# Binder design against the acetolactate synthase small subunit

The surface covered by this 72-residue minibinder is formed mainly by helices and nearby loops of the acetolactate synthase small subunit from Clostridia. It mixes hydrophobic, polar and charged side chains, and the binder lays its strands across them. All structures and binding outcomes here are computed, not measured.

Target sequence: MSNDINQQFAVSIIVSNQSGTLTRISSLFSQRNFNIDSFTCGVTNNPEVSRMTITATGDVNKKEQLLKQITKLYDVKKVELMTCENTILRELLIAKVNAKGESLQTILDAANVFRSKVVDMSPESVCIEMTGESSKLNAFLTYIAPYGILEYCRTGLIAVERGSKCLYGVK

Starting binder: SKVEFEYFPGPESNVAIMRRGNGEILLVMKDGDDVAFIMERDEKTGKTTIREISFEEFDEILEEMREAYNAQ

In silico complex, binder last:
């Protein structure tokens, strides 16, 4: 019996715009016992490819082999492990929060401190739109939780390397 | 006053929240590469103040909070 050492990591993947590519990549993570924590996919400035950002948790000793297997897929053009030191990481949050009575001013003050936007107001609730790193979003949710979170949605991280280096194509 | 931390995710944290036993809340945050803020709130009165701080002041406050957390 062995205890695997599980760690979270982020990877950027450039894929061709072909049907079924997303399914093949996600299936490979699942088949290898990696839990996908977040998954984003979007178009790029190159119309032939899309960019995925995947955060996942799994056995650190098996991560390198997983990445090699992803690279071998026909539709995968590039795979890069992202490190925090040289990467811009951002996520969008929209949170619906209880705004009854005295809570409203507290929520508005928090939104200001977190440099977020009120994007909807109703008699009983407000919606706050926020972007940032995961720690910022987590702190906001922790801070407002006592006042009542009605629901929220988070996109998952997107990742871009700092500087002039490009993951795929020209500088 | 007893110091309790509501959120302090680790030594590289860009945000920390501290609740003091007298009802004071202190929140400090570095948002990206360009700005840091401190919020002070008195839960008894509901009064909240927010001001921009330097990255150097952020580091000092975060270290003081870390020291208080570790002294528990």

Each trial makes one substitution in the running best. Residues numbered up to 72 below belong to the binder, and those with higher numbers belong to the target.

## Strands 4 and 5

Binder Ile50, on strand 5, rests against target Val113, so what does p.Ile50Val do to the strength of the complex?

It strengthens the modelled complex and is carried forward. The shorter valine only grazes Val113, while binder Phe37 moves from target Arg115 onto Val113. Trimming the side chain may let its neighbour settle against this hydrophobic spot.

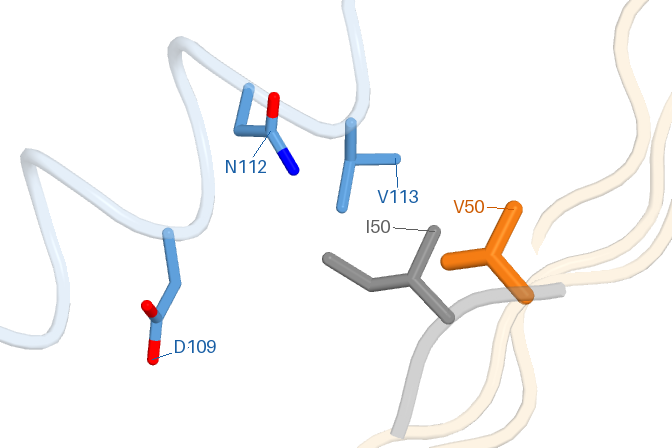
The p.Ile50Val site, with the old side chain in gray, the new one in orange, and target Asp109, Asn112 and Val113 in blue. These views use one predicted model apiece and draw its polar contacts as dashes; the text goes by what most predictions agree on, which may be fewer bonds.

With binder Arg41 on strand 4 just brushing target Thr106, Asp109 and Tyr143, does p.Arg41His bring stronger binding than that of the running best?

No, predicted binding is about the same, and arginine stays. Histidine keeps only a faint contact with Tyr143. In this pose, there is probably little to lose at the position.

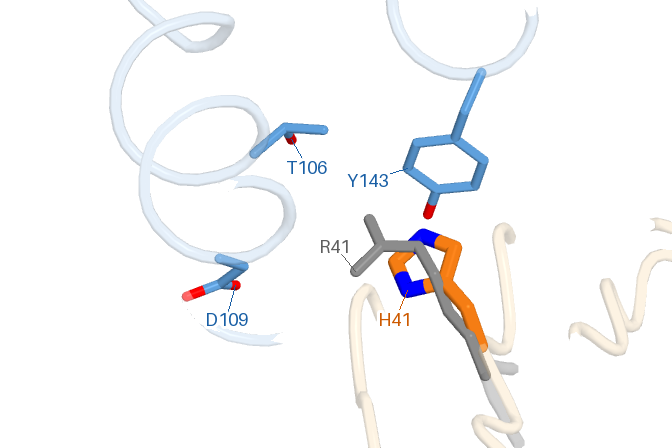
The p.Arg41His site with target Thr106, Asp109 and Tyr143.

Binder Met39, also on strand 4, lies against target Val113 and Tyr143. Is the p.Met39Glu variant predicted to bind more strongly?

No, it appears to bind far more weakly. The variant cannot be placed reliably on the target, so its contacts are unknown. Putting a charged carboxylate against a hydrophobic patch is a plausible cause.

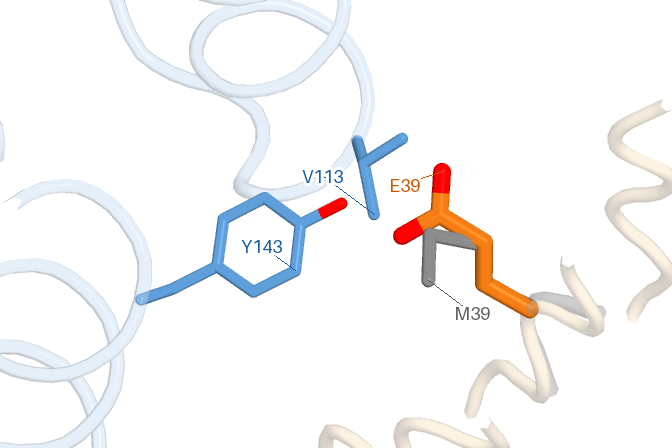
The p.Met39Glu variant laid onto the earlier design's pose, with target Val113 and Tyr143.

## Around target Ala139 and Val113

On strand 1, binder Tyr7 covers target Asn138, Ala139 and Thr142. What is the expected effect of p.Tyr7Ser?

It is expected to diminish binding greatly. Serine makes no lasting contact with the target, although binder Glu6 now reaches Thr142. So small a side chain probably cannot replace the broad surface of the ring.

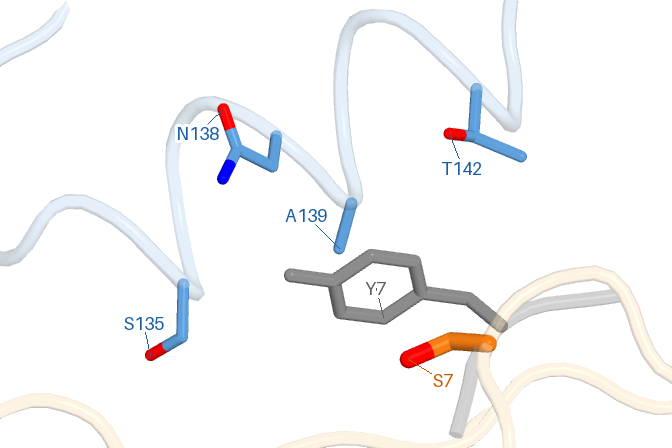
The p.Tyr7Ser site with target Ser135, Asn138, Ala139 and Thr142.

What does p.Phe37Trp do to the complex, given that this strand 4 phenylalanine leans on target Val113?

It weakens predicted binding sharply. No trustworthy arrangement of the complex emerges, so contacts cannot explain the loss. The larger indole ring may simply be too bulky for the space.

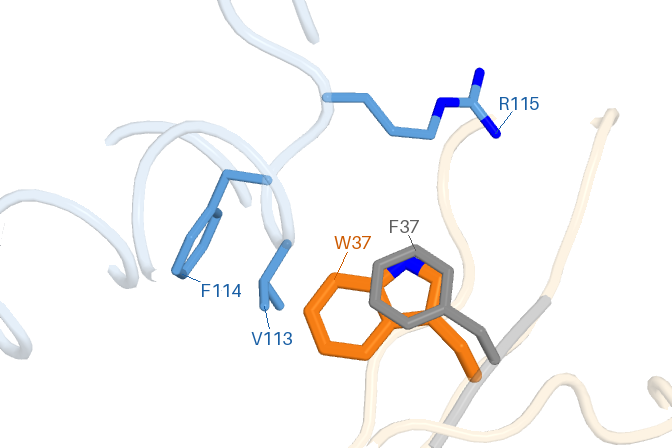
The p.Phe37Trp site with target Val113, Phe114 and Arg115.

Binder Val15, on strand 2, sits against target Ser135 and Ala139. Does p.Val15Ile bring about stronger binding?

No, computed binding weakens greatly. Isoleucine keeps both contacts and also reaches target Phe114, so the contacts do not account for the result. Its extra carbon might crowd a site that valine already fills.

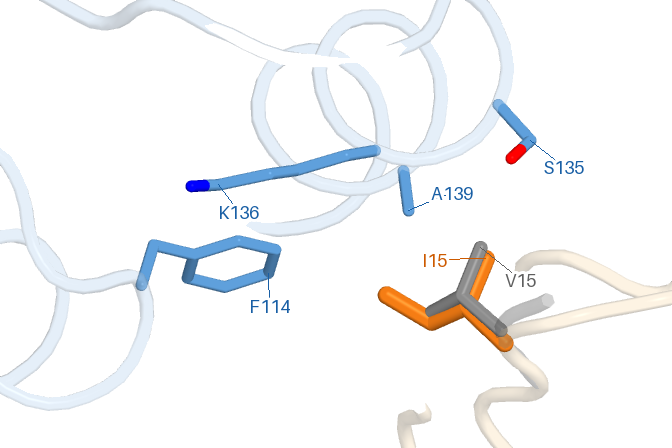
The p.Val15Ile site with target Phe114, Ser135, Lys136 and Ala139.

Is p.Tyr7His, which changes the binder ring lying over target Asn138, Ala139 and Thr142, predicted to tighten binding?

No, the variant appears to bind far more weakly. Histidine holds on to Asn138 and Ala139 but loses Thr142. Together with the serine result, this suggests that the current pose depends on tyrosine's size and reach.

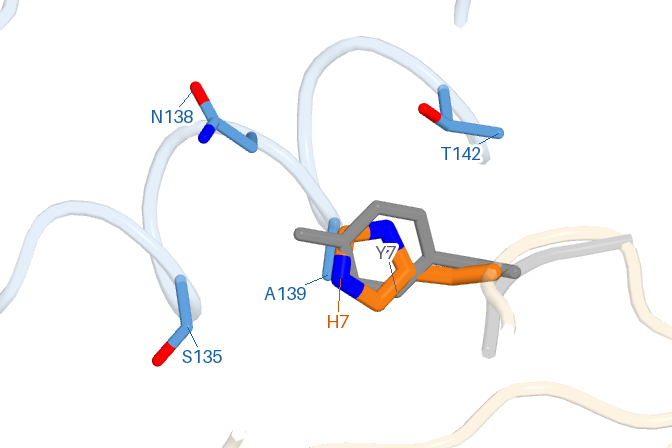
The p.Tyr7His site with target Ser135, Asn138, Ala139 and Thr142.

Binder Ser13, on strand 2, has no consistent partner on the target. How is p.Ser13Thr expected to affect binding?

It is expected to enhance binding greatly, and it joins p.Ile50Val in the running best. Thr13 makes backbone hydrogen bonds to target Glu133 and Ser135 and rests against Lys136. The pose shifts: binder Phe8 takes over Asn138 and Ala139 from Tyr7 and also meets Ser135, while binder Asn14 loses its hydrogen bond to Glu133. Threonine's branched side chain favors strand geometry, which may hold the backbone where it can bond to the target.

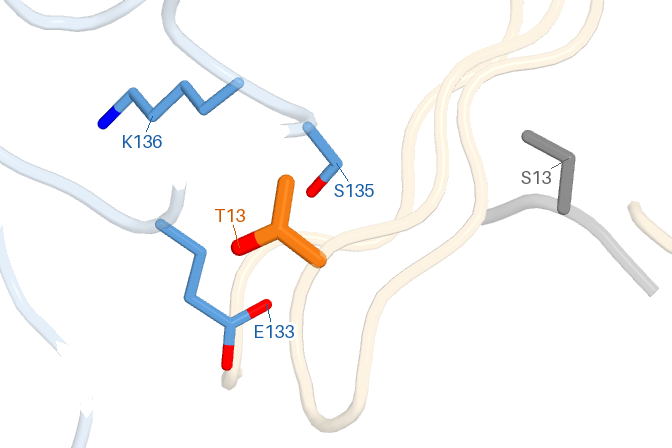
The p.Ser13Thr site, with the old binder laid onto the new pose beside target Glu133, Ser135 and Lys136.

## Strands 3 and 4

In the new pose, binder Met39 still touches target Val113 and Tyr143. What does p.Met39Gln do to the strength of the complex?

It makes the modelled complex much weaker. Glutamine hydrogen-bonds to Tyr143 and to the backbone of target Thr106 and Ala110, and lies against Asp109 and Ala110. However, it leaves Val113, and binder Thr13 loses its bond to Ser135. As with glutamate, a polar group seems a poor replacement for methionine's hydrophobic packing, even when it finds partners.

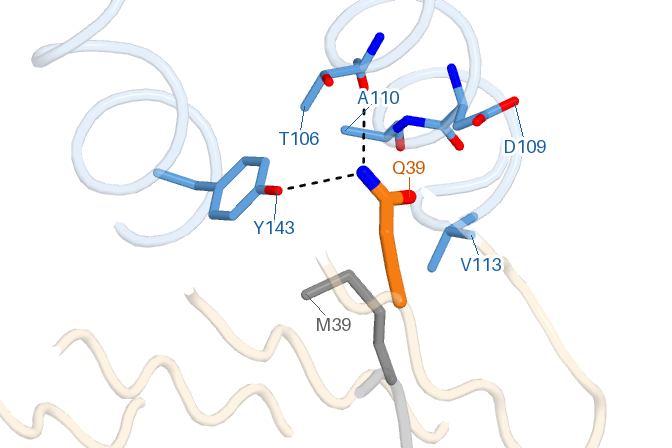
The p.Met39Gln site with target Thr106, Asp109, Ala110, Val113 and Tyr143.

Binder Asp31, on strand 3, forms salt bridges with target Arg115 and Lys136 and a backbone hydrogen bond to Arg115. Does p.Asp31Tyr improve on the running best?

No, predicted binding weakens. Tyrosine still lies against both basic residues and hydrogen-bonds to the backbone of target Val113 and Phe114. Being neutral, it cannot keep the salt bridges, which are probably worth more than the new bonds.

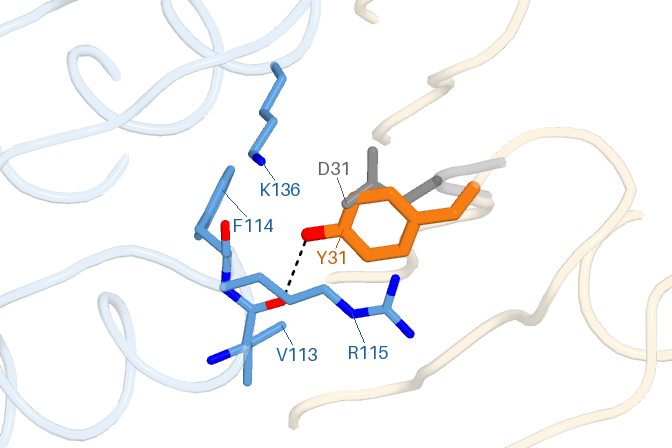
The p.Asp31Tyr site with target Val113, Phe114, Arg115 and Lys136.

Binder Phe37 now makes only glancing contact with target Arg115. Is the p.Phe37Met variant predicted to bind more strongly?

Yes, it appears to, and it becomes the running best. Methionine fits against both Val113 and Arg115. Nearby, binder Leu27 gains contact with Val113, and Met29 trades Val113 for Arg115. A flexible, unbranched chain may follow this surface better than the rigid rings of phenylalanine or tryptophan.

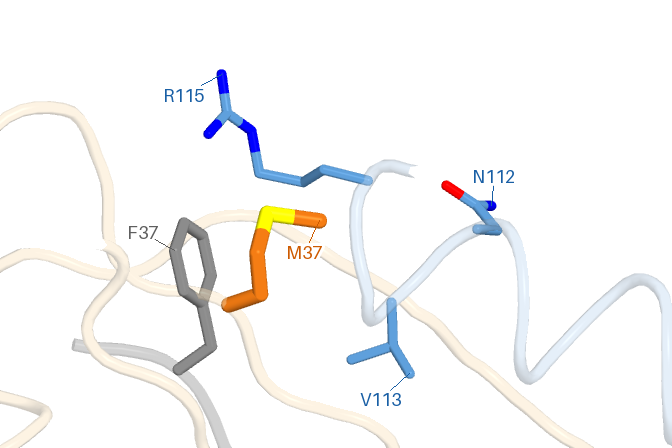
The p.Phe37Met site with target Asn112, Val113 and Arg115.

## Strands 1 and 4

On strand 1, binder Phe8 spans target Ser135, Asn138, Ala139 and Thr142. What effect is expected from p.Phe8Trp?

It is expected to diminish binding. Tryptophan finds no stable contact, and binder Tyr7 returns to Asn138 and Ala139. The binder loop also loses the packing of Pro11 and the backbone bond from Glu12 to target Glu133. The larger ring probably does not fit where phenylalanine sits.

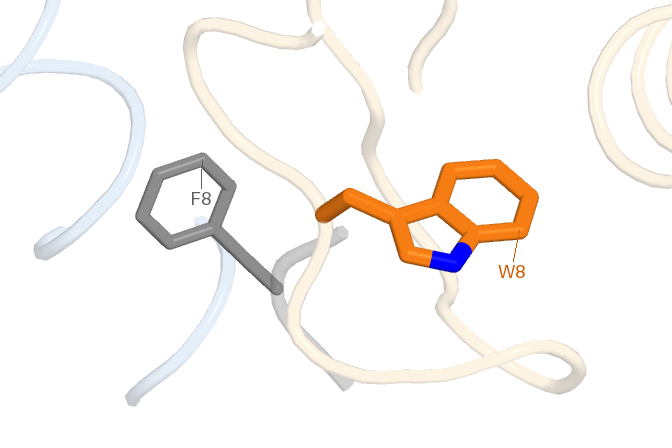
The p.Phe8Trp site, with the old binder laid onto the new pose and no target residue near enough to draw.

Binder Arg41 now rests on target Thr106 and hydrogen-bonds to it. What does p.Arg41Gln do to the complex?

It weakens computed binding by a wide margin. Glutamine only skims Thr106 and Tyr143, and on strand 1, Tyr7 displaces Phe8 from target Asn138 and Ala139. Arginine's reach seems to matter more now than in the histidine trial, when it was only loosely engaged.

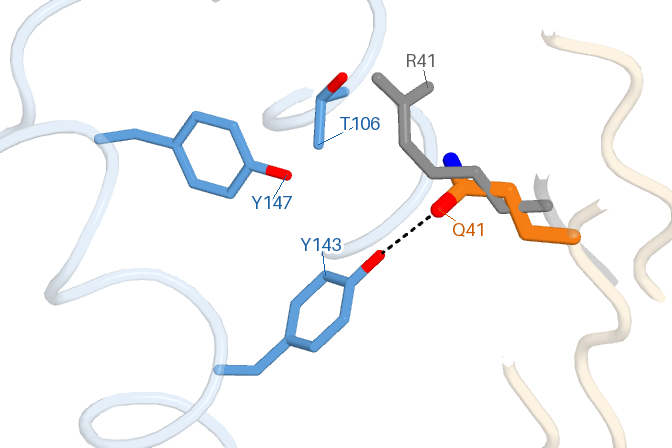
The p.Arg41Gln site with target Thr106, Tyr143 and Tyr147.

Does p.Phe8Lys, which replaces the binder ring covering target Ser135, Asn138, Ala139 and Thr142, bring stronger binding?

No, modelled binding weakens. Lysine keeps only Ala139 and Thr142, the binder shifts, and Thr13 loses its backbone bond to Ser135. New hydrogen bonds from binder Arg19 to the target backbone apparently do not compensate. Both substitutions at position 8 suggest a site suited to phenylalanine's size and shape.

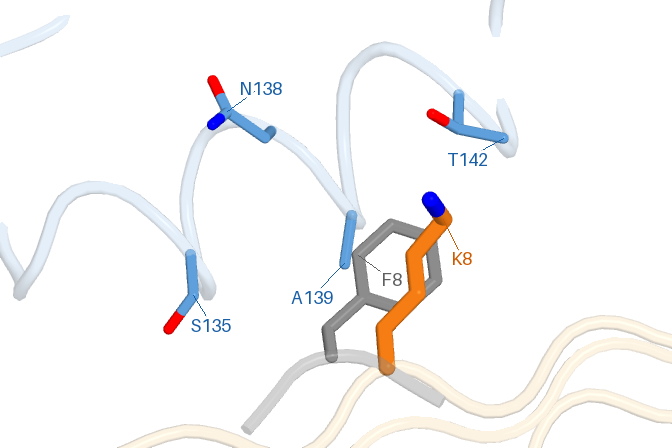
The p.Phe8Lys site with target Ser135, Asn138, Ala139 and Thr142.

Binder Val35, on strand 4, presses against target Arg115. Is the p.Val35Lys variant predicted to hold the target more tightly?

No, it appears to bind more weakly. Lysine has no settled contact, the pose changes, and binder Phe8 and Pro11 lose touch with target Ser135 and Cys84, respectively. Repulsion between the new positive charge and Arg115 is a likely contributor.

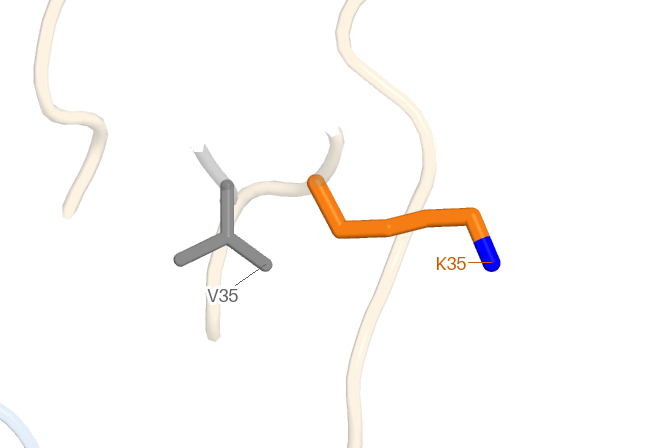
The p.Val35Lys site, with the old binder laid onto the new pose and no target residue close enough to show.

Binder Asp34, also on strand 4, makes a salt bridge with target Arg115. What is the expected effect of p.Asp34Glu?

It is expected to reduce binding. Glutamate keeps the salt bridge, and binder Glu12 gains one with target Arg90, so the contacts leave the loss unexplained. The longer side chain may be more costly to hold in place.

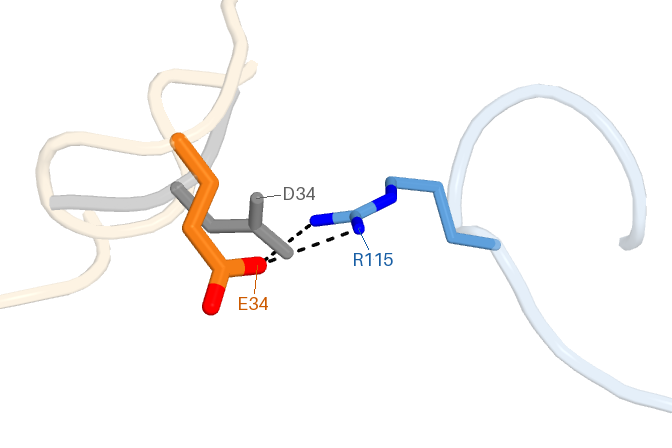
The p.Asp34Glu site with target Arg115.

What does p.Arg41Tyr do to the complex, given that the binder's arginine touches and hydrogen-bonds to target Thr106?

It weakens predicted binding greatly. Tyrosine does not engage the target steadily, and binder Tyr7 again takes the place of Phe8. As with glutamine, losing the bond to Thr106 may unsettle other parts of the interface.

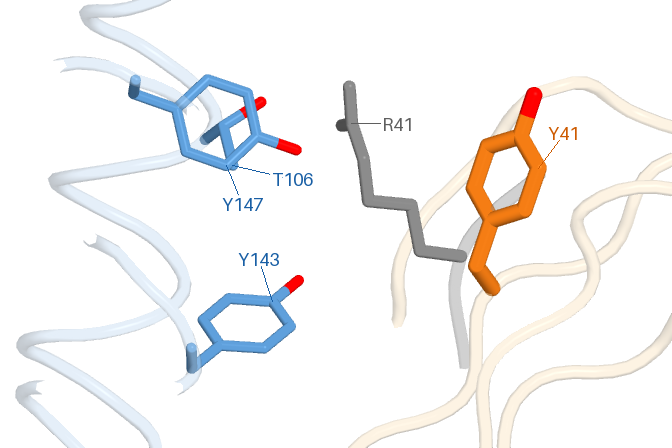
The p.Arg41Tyr site with target Thr106, Tyr143 and Tyr147.

## The whole interface

The best design overall is p.Ser13Thr/p.Phe37Met/p.Ile50Val. It is predicted to bind far better than the starting binder, and its interface is modelled with confidence.

Final binder: SKVEFEYFPGPETNVAIMRRGNGEILLVMKDGDDVAMIMERDEKTGKTTVREISFEEFDEILEEMREAYNAQ

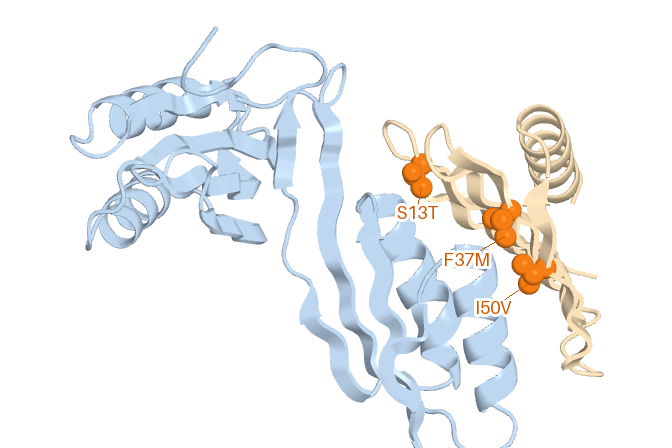
The whole final complex, with the target in pale blue, the binder in pale orange, and the side chains changed by p.Ser13Thr/p.Phe37Met/p.Ile50Val as orange spheres.

The predictions favor a hydrophobic centre over target Val113, Phe114 and Tyr143. Flexible methionines suit binder positions 37 and 39, and valine does better than isoleucine at 15 and 50. Binder Ile17, Ile25, Leu27 and Met29 complete this patch, though no trial tests them.

Around that centre, they favor threonine at 13, with backbone bonds to target Glu133 and Ser135, and a six-membered aromatic ring over Asn138 and Ala139, supplied by binder Phe8 in the final pose. Target Arg115 and Lys136 are best met by aspartate at 31, with Asp34 and the nonpolar Val35 also facing Arg115. Arginine at 41 provides the reach to target Thr106.

The predictions argue against polar side chains at 39, tryptophan at 8 or 37, lysine at 8 or 35, and glutamine or tyrosine at 41. They also disfavor removing the charge at 31 or lengthening the acid at 34. Added contacts alone are a poor guide on this surface, since several variants gain them and are still predicted to bind more weakly.